An acidic protein surface is awkward to bind, because carboxylates are well hydrated and burying one without a partner is costly. This site, on the ferredoxin reductase component of 3-ketosteroid-9-alpha-monooxygenase from Mycobacteriaceae, mixed such groups with loops and hydrophobic strands. All structures and binding effects here were predicted by computation, not measured.

Target: MFKSLDSDPFAAVVIEEDDSDQEPATAVVTLDGTTHEVRWPRSATLLDVLLDKGLDAPFSCREGHCGACAVLKKSGDVEMKINDVLEPSDLEEGLILGCQATPVSDSVEVTYDE

Starting antibody Fv: VH: QVQLVQSGAEVKKPGSSVKVSCKASGGSIGNLYLSWVRQAPGQGLEWMGWIFPSSGDTNYAQKFQGRVIITADESSNTAYMELNSLKSEDTAVYYCAKGVSPTRGSPSSAVTPSLAIWGQGTMVTVSS VL: DIVLTQTPLSLPVSLGDQASISCRSSQSRGEFLRNLRLHWYLQKPGQSPKLLIYKASKRASGVPDRFSGSGSGTDFTLKISRVEAEDLGVYFCSQLDDTATITFGAGTKLELK

This is the structural model for those sequences.
């Protein structure tokens, strides 16, 4: 799916593709006492890849406004499209929304257990 | 800034339905979850469900699934809770409540579901 | 659904006392998620509930600093360092679960001896 067409007059025109040339990242995910290594394509959300692997990751709205998909990031970098829930202090503590997060770094470690 | 004003008290017979309104002023209901919470006389708080008014998405407590309908009308800035098949055990004060983030002042940053803003409550009495 | 167990159900105090109210959560997630989802409300007699503490430890707007909240594991504590008459009422904890549903504790009534 192509991503947001740029409606900001200051942004460069960018055509985004679902099939990125970037190597997929790795999600290292601790859930219910088990640590999983999951392939994480740069265009996919963390929640999508966890659910695709059959993991029971929490969610409700999937749109960034309910907070049920929140998870603690221990390392790595992500970006989030929509965040109606987490305050700057939450982000400083490492909380992210799994339903909105896409990877920036090559490896991202998260946990639902801490 | 945002205030929630609810419709007036109602007396209902068992088996009937009630629809309580919750009108926001001083801000839009559209970008924040709005919950309905009830309290029977002398009892604690019981969450019934929420709506995200801009999308119409709802979530209901299991106890009320199939009996409660929560709706919102952005054009009138009003949410509604309808409870069907009323029983005497449904006698309670019904509150609408919504979140904001006090530290950010932005309605889009509310931590779901802290309920910072509450309506005045609507007493619904179910008796024969 | 999660279960929140509040203790005590009734807490008689004298004005000026320190008060401590507990809420224990059955939610199995880690501490950061449990804290993110845990809130406290005060309902004074004849009034609607009011948000007191959100995210386990953050005071809502206008809440005096004699109120503090903390969490350790599944146990959450609300403390009042010096009880005043305006603090009397029923305190409820609440918590969001993984499906974005809310549970309230049964409440703790703070009342004069």
């Amino acid at each position: 799916m192509f991503k947001s067409l740029d409606s900001d007059p200051f942004a460069a025109v960018v055509i985004e593709e679902d099939d990125s040339d970037q190597e997929p990242a790795t999600a290292v995910v601790t859930l219910d006492g088990t640590t999983h290594e999951v392939r994480w394509p740069r265009s996919a959300t963390l929640l999508d890849v966890l659910l695709d692997k059959g993991l029971d990751a929490p969610f409700s709205c999937r749109e960034g406004h309910c907070g049920a998909c929140a998870v603690l990031k221990k390392s790595g970098d992500v970006e989030m499209k929509i965040n109606d829930v987490l305050e700057p202090s939450d982000l400083e503590e490492g909380l992210i929304l799994g339903c909105q997060a896409t990877p920036v770094s090559d490896s991202v470690e998260v946990t639902y257990d801490e | 800034q945002v205030q929630l004003v609810q419709s007036g008290a109602e007396v209902k017979k068992p088996g009937s339905s009630v629809k309580v309104s919750c009108k926001a002023s001083g801000g839009s209901i559209g970008n924040l979850y709005l919950s309905w919470v009830r309290q029977a006389p002398g009892q604690g708080l019981e969450w019934m469900g929420w709506i995200f008014p801009s999308s119409g998405d709802t979530n209901y407590a299991q106890k009320f699934q199939g009996r409660v309908i929560i709706t919102a009308d952005e054009s009138s800035n009003t949410a509604y809770m309808e409870l069907n098949s009323l029983k005497s055990e449904d006698t309670a004060v019904y509150y609408c409540a919504k979140g904001v983030s006090p530290t950010r002042g932005s309605p889009s940053s509310a931590v779901t579901p802290s309920l910072a803003i509450w309506g005045q409550g609507t007493m619904v009495t179910v008796s024969s | 659904d999660i279960v929140l167990t509040q203790t005590p159900l009734s807490l008689p105090v004298s004005l000026g006392d320190q008060a401590s109210i507990s809420c224990r959560s059955s939610q199995s997630r880690g501490e950061f998620l449990r804290n993110l989802r845990l809130h406290w409300y005060l309902q004074k007699p004849g009034q609607s509930p009011k948000l007191l503490i959100y995210k386990a430890s953050k005071r809502a707007s206008g809440v005096p600093d004699r109120f503090s909240g903390s969490g350790s594991g599944t146990d959450f504590t609300l403390k009042i360092s010096r009880v005043e008459a305006e603090d009397l009422g029923v305190y409820f904890c609440s918590q969001l679960d993984d499906t974005a549903t809310i549970t309230f504790g049964a409440g703790t009534k703070l009342e004069l001896k």

Numbering runs sequentially along each chain rather than following an antibody scheme. Each round mutated the incumbent, the best design so far, and was compared with it.

## Round 1

Heavy-chain tyrosine 33 went to arginine, and light-chain glycine 30 to aspartate. Tyr33 had rested against target His65 and Cys66, hydrogen bonding to the latter's backbone, while Gly30 paired backbones with target Tyr112.

The modelled interaction got weaker, so the incumbent stayed. No reliable pose emerged, but losing the ring or adding acid near the target's acidic tail could have been responsible.

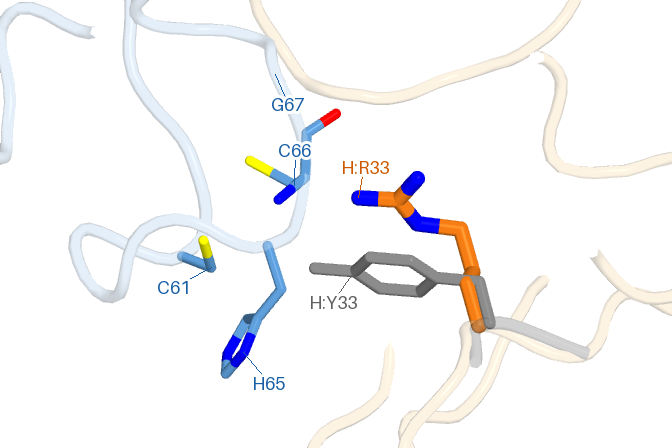
Heavy-chain tyrosine 33 to arginine, overlaid on the earlier pose near target His65 and Cys66, with the old side chain gray, the new orange and target residues blue. Throughout, dashed lines are the polar contacts of just the one model drawn; the text goes by what most predictions agree on, which may be fewer bonds.

## Round 2

The mutations were heavy-chain valine 111 to asparagine and light-chain threonine 99 to serine. Val111 had grazed target Val85, and Thr99 had brushed target Phe59 and Ser60.

Together they were predicted to boost binding and were kept. Asn111 made a backbone-to-backbone hydrogen bond with target Asp84, light-chain Tyr54 gained a bond to target Glu87, and Ser99 remained peripheral. The loop may have settled closer to this acidic stretch.

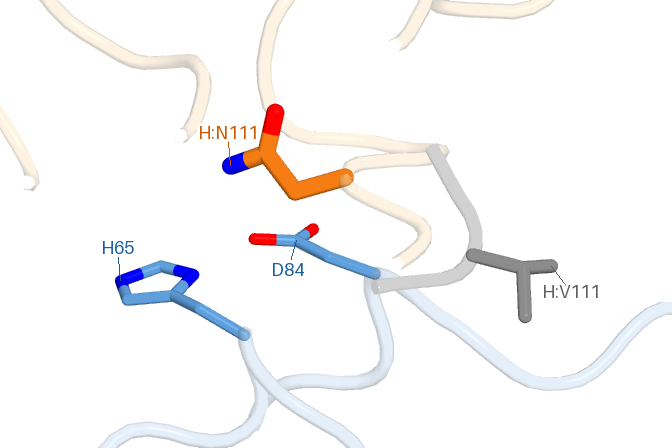
Heavy-chain valine 111 to asparagine near target His65 and Asp84, with the old binder overlaid on the new pose.

## Round 3

Heavy-chain serine 108 to glycine came with light-chain arginine 29 to alanine. Ser108 had no consistent contact, whereas Arg29 formed a salt bridge with target Asp32 and leaned on Pro58.

Predicted binding fell sharply, and the pair was dropped. The binding mode became uncertain, plausibly because alanine cannot replace the salt bridge.

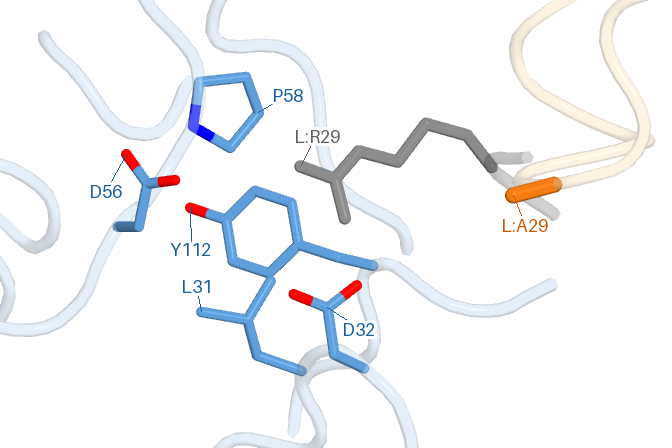
Light-chain arginine 29 to alanine beside target Asp32 and Pro58.

## Round 4

Next came heavy-chain phenylalanine 52 to tyrosine and heavy-chain glycine 99 to arginine. Phe52 had lain against target His65, and Gly99 made no lasting contact.

The modelled interface improved, giving a new incumbent. Tyr52 preserved the His65 contact, and Arg99 hydrogen bonded to target Asp84's backbone. A long, positive donor suits an acidic neighbourhood, although the hydroxyl may also have contributed.

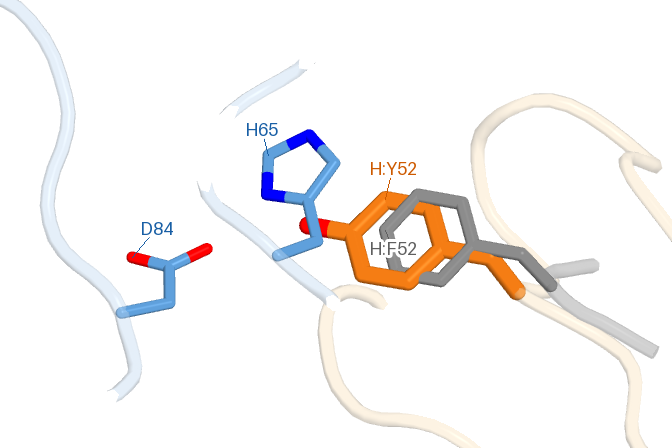
Heavy-chain phenylalanine 52 to tyrosine near target His65 and Asp84.

## Round 5

Heavy-chain serine 106, with no regular target partner, went to arginine. Light-chain leucine 33, nestled against target Ala70 and Tyr112, went to tyrosine.

The combination was predicted to be very harmful and was discarded. Without a dependable pose, crowding by the larger ring was only a plausible explanation.

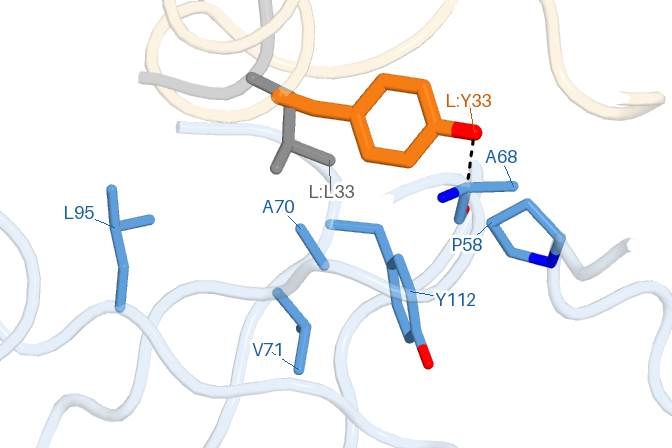
Light-chain leucine 33 to tyrosine near target Ala70 and Tyr112.

## Round 6

The light chain took glycine 30 to asparagine, glutamate 31 to tyrosine and lysine 55 to histidine. Gly30 and Glu31 had paired backbones with target Tyr112 and Glu114, respectively. Lys55 had salt-bridged target Glu87 and Asp90 and bonded to Val85's backbone.

The modelled interaction got much weaker, leaving the incumbent in place. No convincing pose formed. Histidine, shorter and mostly neutral, probably could not stand in for lysine, and the backbone pairing may have suffered too.

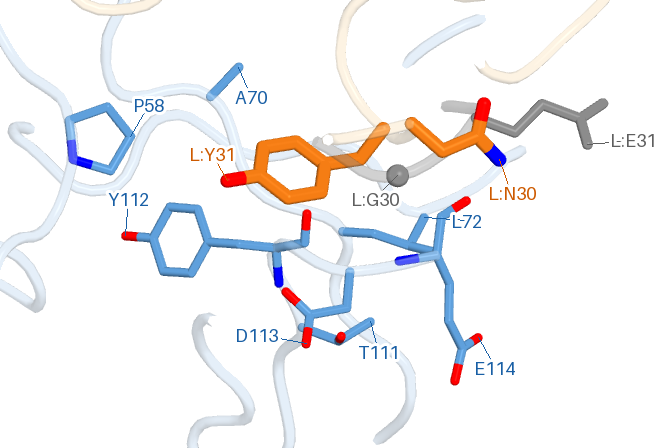
Light-chain glycine 30 to asparagine and glutamate 31 to tyrosine, overlaid on the earlier pose near target Tyr112 and Glu114.

## Round 7

Heavy-chain alanine 110 to serine accompanied light-chain leucine 33 to alanine and leucine 96 to alanine. Ala110 had skimmed target Val85 and Glu87, Leu33 sat against target Ala70 and Tyr112, and Leu96 grazed target Cys66 and Ala68.

The set was predicted to diminish binding greatly and was rejected. Its placement was unclear, but trimming both leucines likely sacrificed hydrophobic packing.

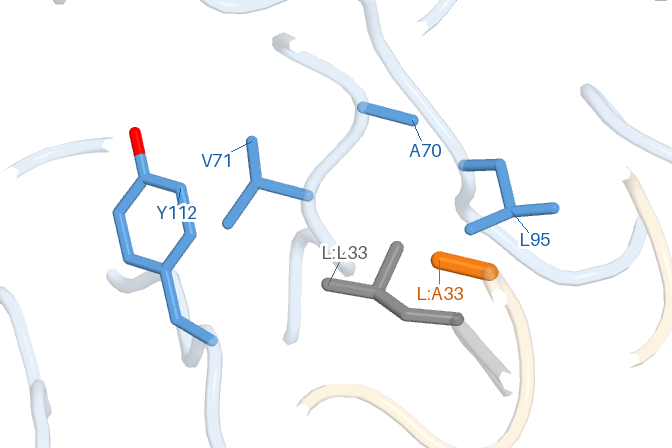
Light-chain leucine 33 to alanine beside target Ala70 and Tyr112.

## Round 8

This round combined heavy-chain tyrosine 33 to tryptophan, heavy-chain serine 108 to leucine and light-chain glycine 30 to valine. Tyr33 had contacted target His65 and Cys66, Ser108 nothing consistently, and Gly30 the backbone of target Tyr112.

The modelled interface deteriorated badly, and nothing was kept. With no trustworthy pose to inspect, suspects included the bulky indole and branched valine's restricted backbone.

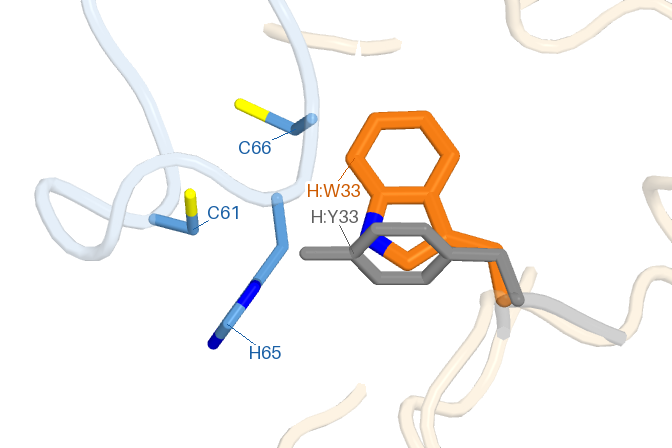
Heavy-chain tyrosine 33 to tryptophan, overlaid on the earlier pose near target His65 and Cys66.

## Round 9

Heavy-chain tyrosine 33 to tryptophan returned, with light-chain leucine 33 to proline. The old residues had touched target His65 and Cys66, and target Ala70 and Tyr112, respectively.

Predicted binding dropped steeply, so the incumbent stood. The pose was again unresolved. Proline may have distorted the loop, though tryptophan remained a suspect.

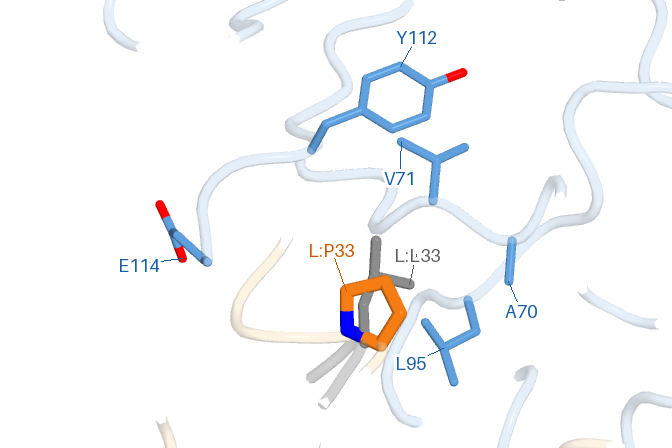
Light-chain leucine 33 to proline near target Ala70 and Tyr112.

## Round 10

Heavy-chain threonine 112, just brushing target Val85, went to glutamine. Light-chain glycine 30, backbone-bonded to target Tyr112, went to glutamate.

This was predicted to be strongly harmful and was abandoned. No pose was credible. Every Gly30 replacement, charged or neutral, had accompanied a predicted loss, suggesting a need for glycine's small size or flexibility, though none was tested alone.

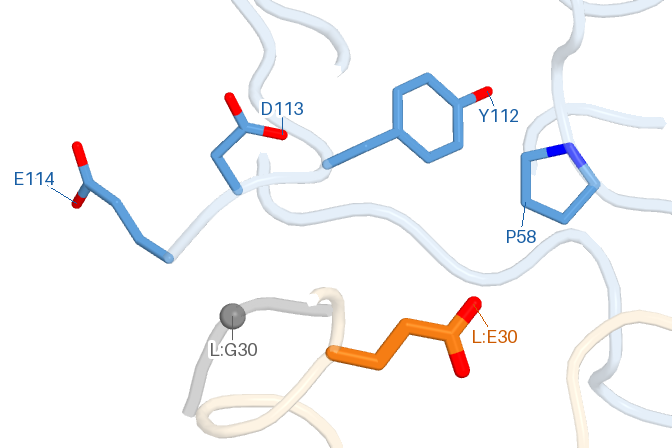
Light-chain glycine 30 to glutamate near target Tyr112, Asp113 and Glu114.

## Round 11

Heavy-chain tyrosine 33 to leucine and threonine 103 to tyrosine joined light-chain phenylalanine 32 to isoleucine. Tyr33 had met target His65 and Cys66, and Thr103 had no stable partner. Phe32 had touched target Leu72, Glu93 and Glu114, pairing backbones with the last.

The modelled interaction got stronger, and all were carried forward. Heavy-chain Leu33 kept its predecessor's contacts, so a ring was evidently unnecessary. Heavy-chain Trp50 reached target Cys66, Tyr52 bonded to target Asp84, and Tyr103 grazed target Glu87.

Light-chain Ile32 shifted onto target Ala70, Val71 and Tyr112, while light-chain Leu33 lost its packing and Gly30 its hydrogen bond. Smaller hydrophobic side chains perhaps allowed a closer overall fit.

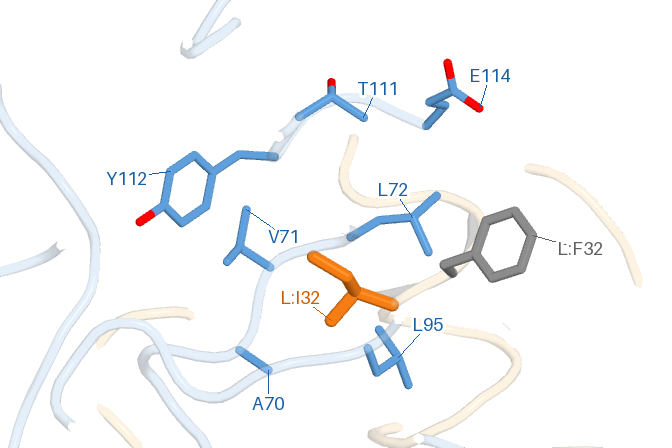
Light-chain phenylalanine 32 to isoleucine among target Ala70, Val71, Leu72 and Tyr112.

## Round 12

Heavy-chain alanine 110 to serine was paired with light-chain glutamate 31 to proline. Ala110 had rested on target Glu87, while Glu31 touched target Leu72 and Glu114 and paired backbones with the latter.

The pair was predicted to be helpful and became the incumbent. Pro31 lay against Glu114 without that bond, and Ser110 only brushed Glu87. Light-chain Gly30 regained its bond to target Tyr112, and Ile32 reached target Leu72 and Leu95. Heavy-chain Tyr52 lost its Asp84 bond, and light-chain Arg29 its contacts with target Tyr112 and Asp113.

Proline may have steadied the loop while removing charge repulsion. Serine's presence here also pointed to the leucine mutations as round 7's problem.

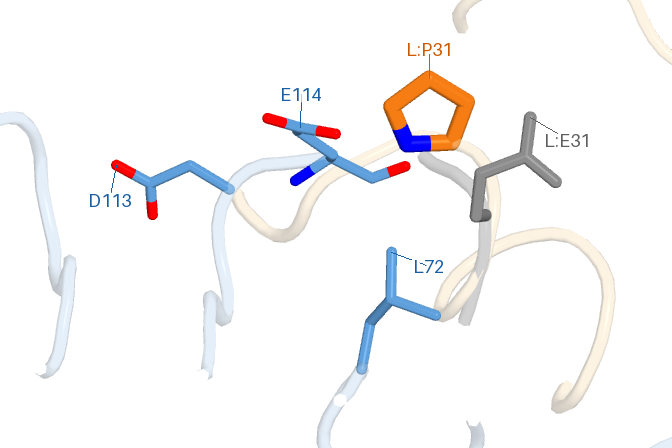
Light-chain glutamate 31 to proline near target Leu72, Asp113 and Glu114.

## Round 13

The heavy chain took leucine 32 to tyrosine and proline 102 to asparagine. Leu32 had contacted target Asp84, while Pro102 had no persistent partner.

The modelled interface deteriorated, and neither was retained. Tyr32 still met Asp84 and Asn102 stayed unengaged, but heavy-chain Arg99 lost a bond it had acquired to target His65's backbone. Removing proline possibly loosened their shared loop.

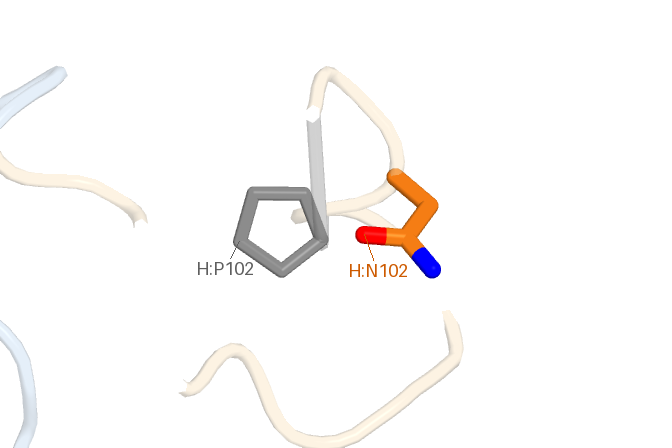
Heavy-chain proline 102 to asparagine, with no target residue close enough to draw.

## Round 14

The light chain took lysine 55 to methionine and leucine 96 to glycine. Lys55 had salt-bridged target Glu87 and Asp90, and Leu96 had skimmed target Cys66, Gly67 and Ala68.

Binding was predicted to diminish severely, so the incumbent held. Met55 touched target Val85 instead, and Gly96 lost contact. Heavy-chain Trp50 left target Cys66, and light-chain Leu36 left target Leu95. A new salt bridge between heavy-chain Arg104 and target Asp84 did not compensate. Losing lysine's charge was a likely cause, though glycine may have contributed.

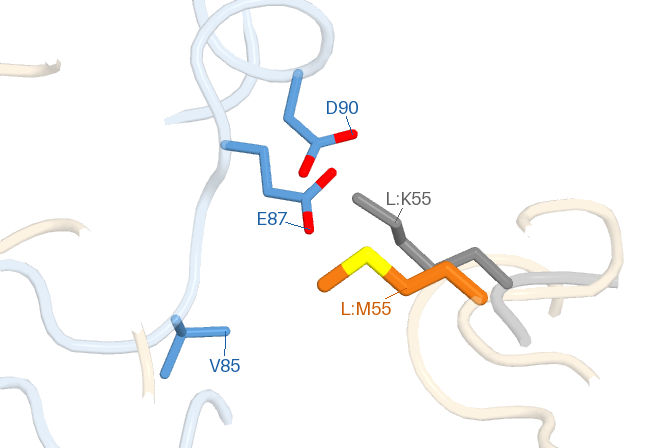
Light-chain lysine 55 to methionine near target Val85, Glu87 and Asp90.

## The resulting design

The round 12 design was best overall, with far stronger predicted binding than the start. It carried the mutations from rounds 2, 4, 11 and 12.

Final sequence: VH: QVQLVQSGAEVKKPGSSVKVSCKASGGSIGNLLLSWVRQAPGQGLEWMGWIYPSSGDTNYAQKFQGRVIITADESSNTAYMELNSLKSEDTAVYYCAKRVSPYRGSPSSSNTPSLAIWGQGTMVTVSS VL: DIVLTQTPLSLPVSLGDQASISCRSSQSRGPILRNLRLHWYLQKPGQSPKLLIYKASKRASGVPDRFSGSGSGTDFTLKISRVEAEDLGVYFCSQLDDSATITFGAGTKLELK

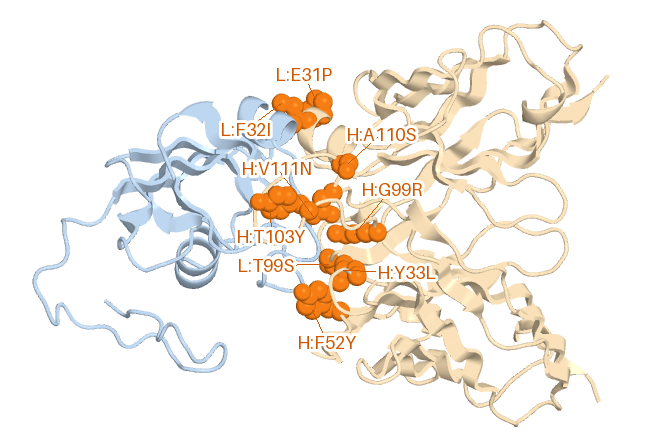
The final complex, with the target pale blue, the binder pale orange and side chains differing from the start as orange spheres.

The predictions favored positive side chains facing the target's acids: light-chain Arg29 at Asp32, and light-chain Lys55 at Glu87 and Asp90. Arginine also suited exposed target backbone, with heavy-chain Arg99 bonding to His65 and Cys66 and light-chain Arg37 to Ala68. Around His65 and Cys66, they favored packing by heavy-chain Leu33, Trp50 and Tyr52.

Along the target's tail, the preferred light-chain arrangement was Gly30 and Ile32 pairing backbones with Tyr112 and Glu114, with Pro31 between them. Medium-sized aliphatic side chains suited the adjoining hydrophobic patch: light-chain Ile32 on target Leu72 and Leu95, Leu33 on Ala70 and Tyr112, and Leu36 on Leu86 and Leu95.

Because mutations always came in groups, individual effects remained inferences. With that caveat, the predictions argued against removing the light chain's salt bridges, replacing its Gly30 or Leu33, shrinking its Leu96, or putting arginine or tryptophan at heavy-chain position 33.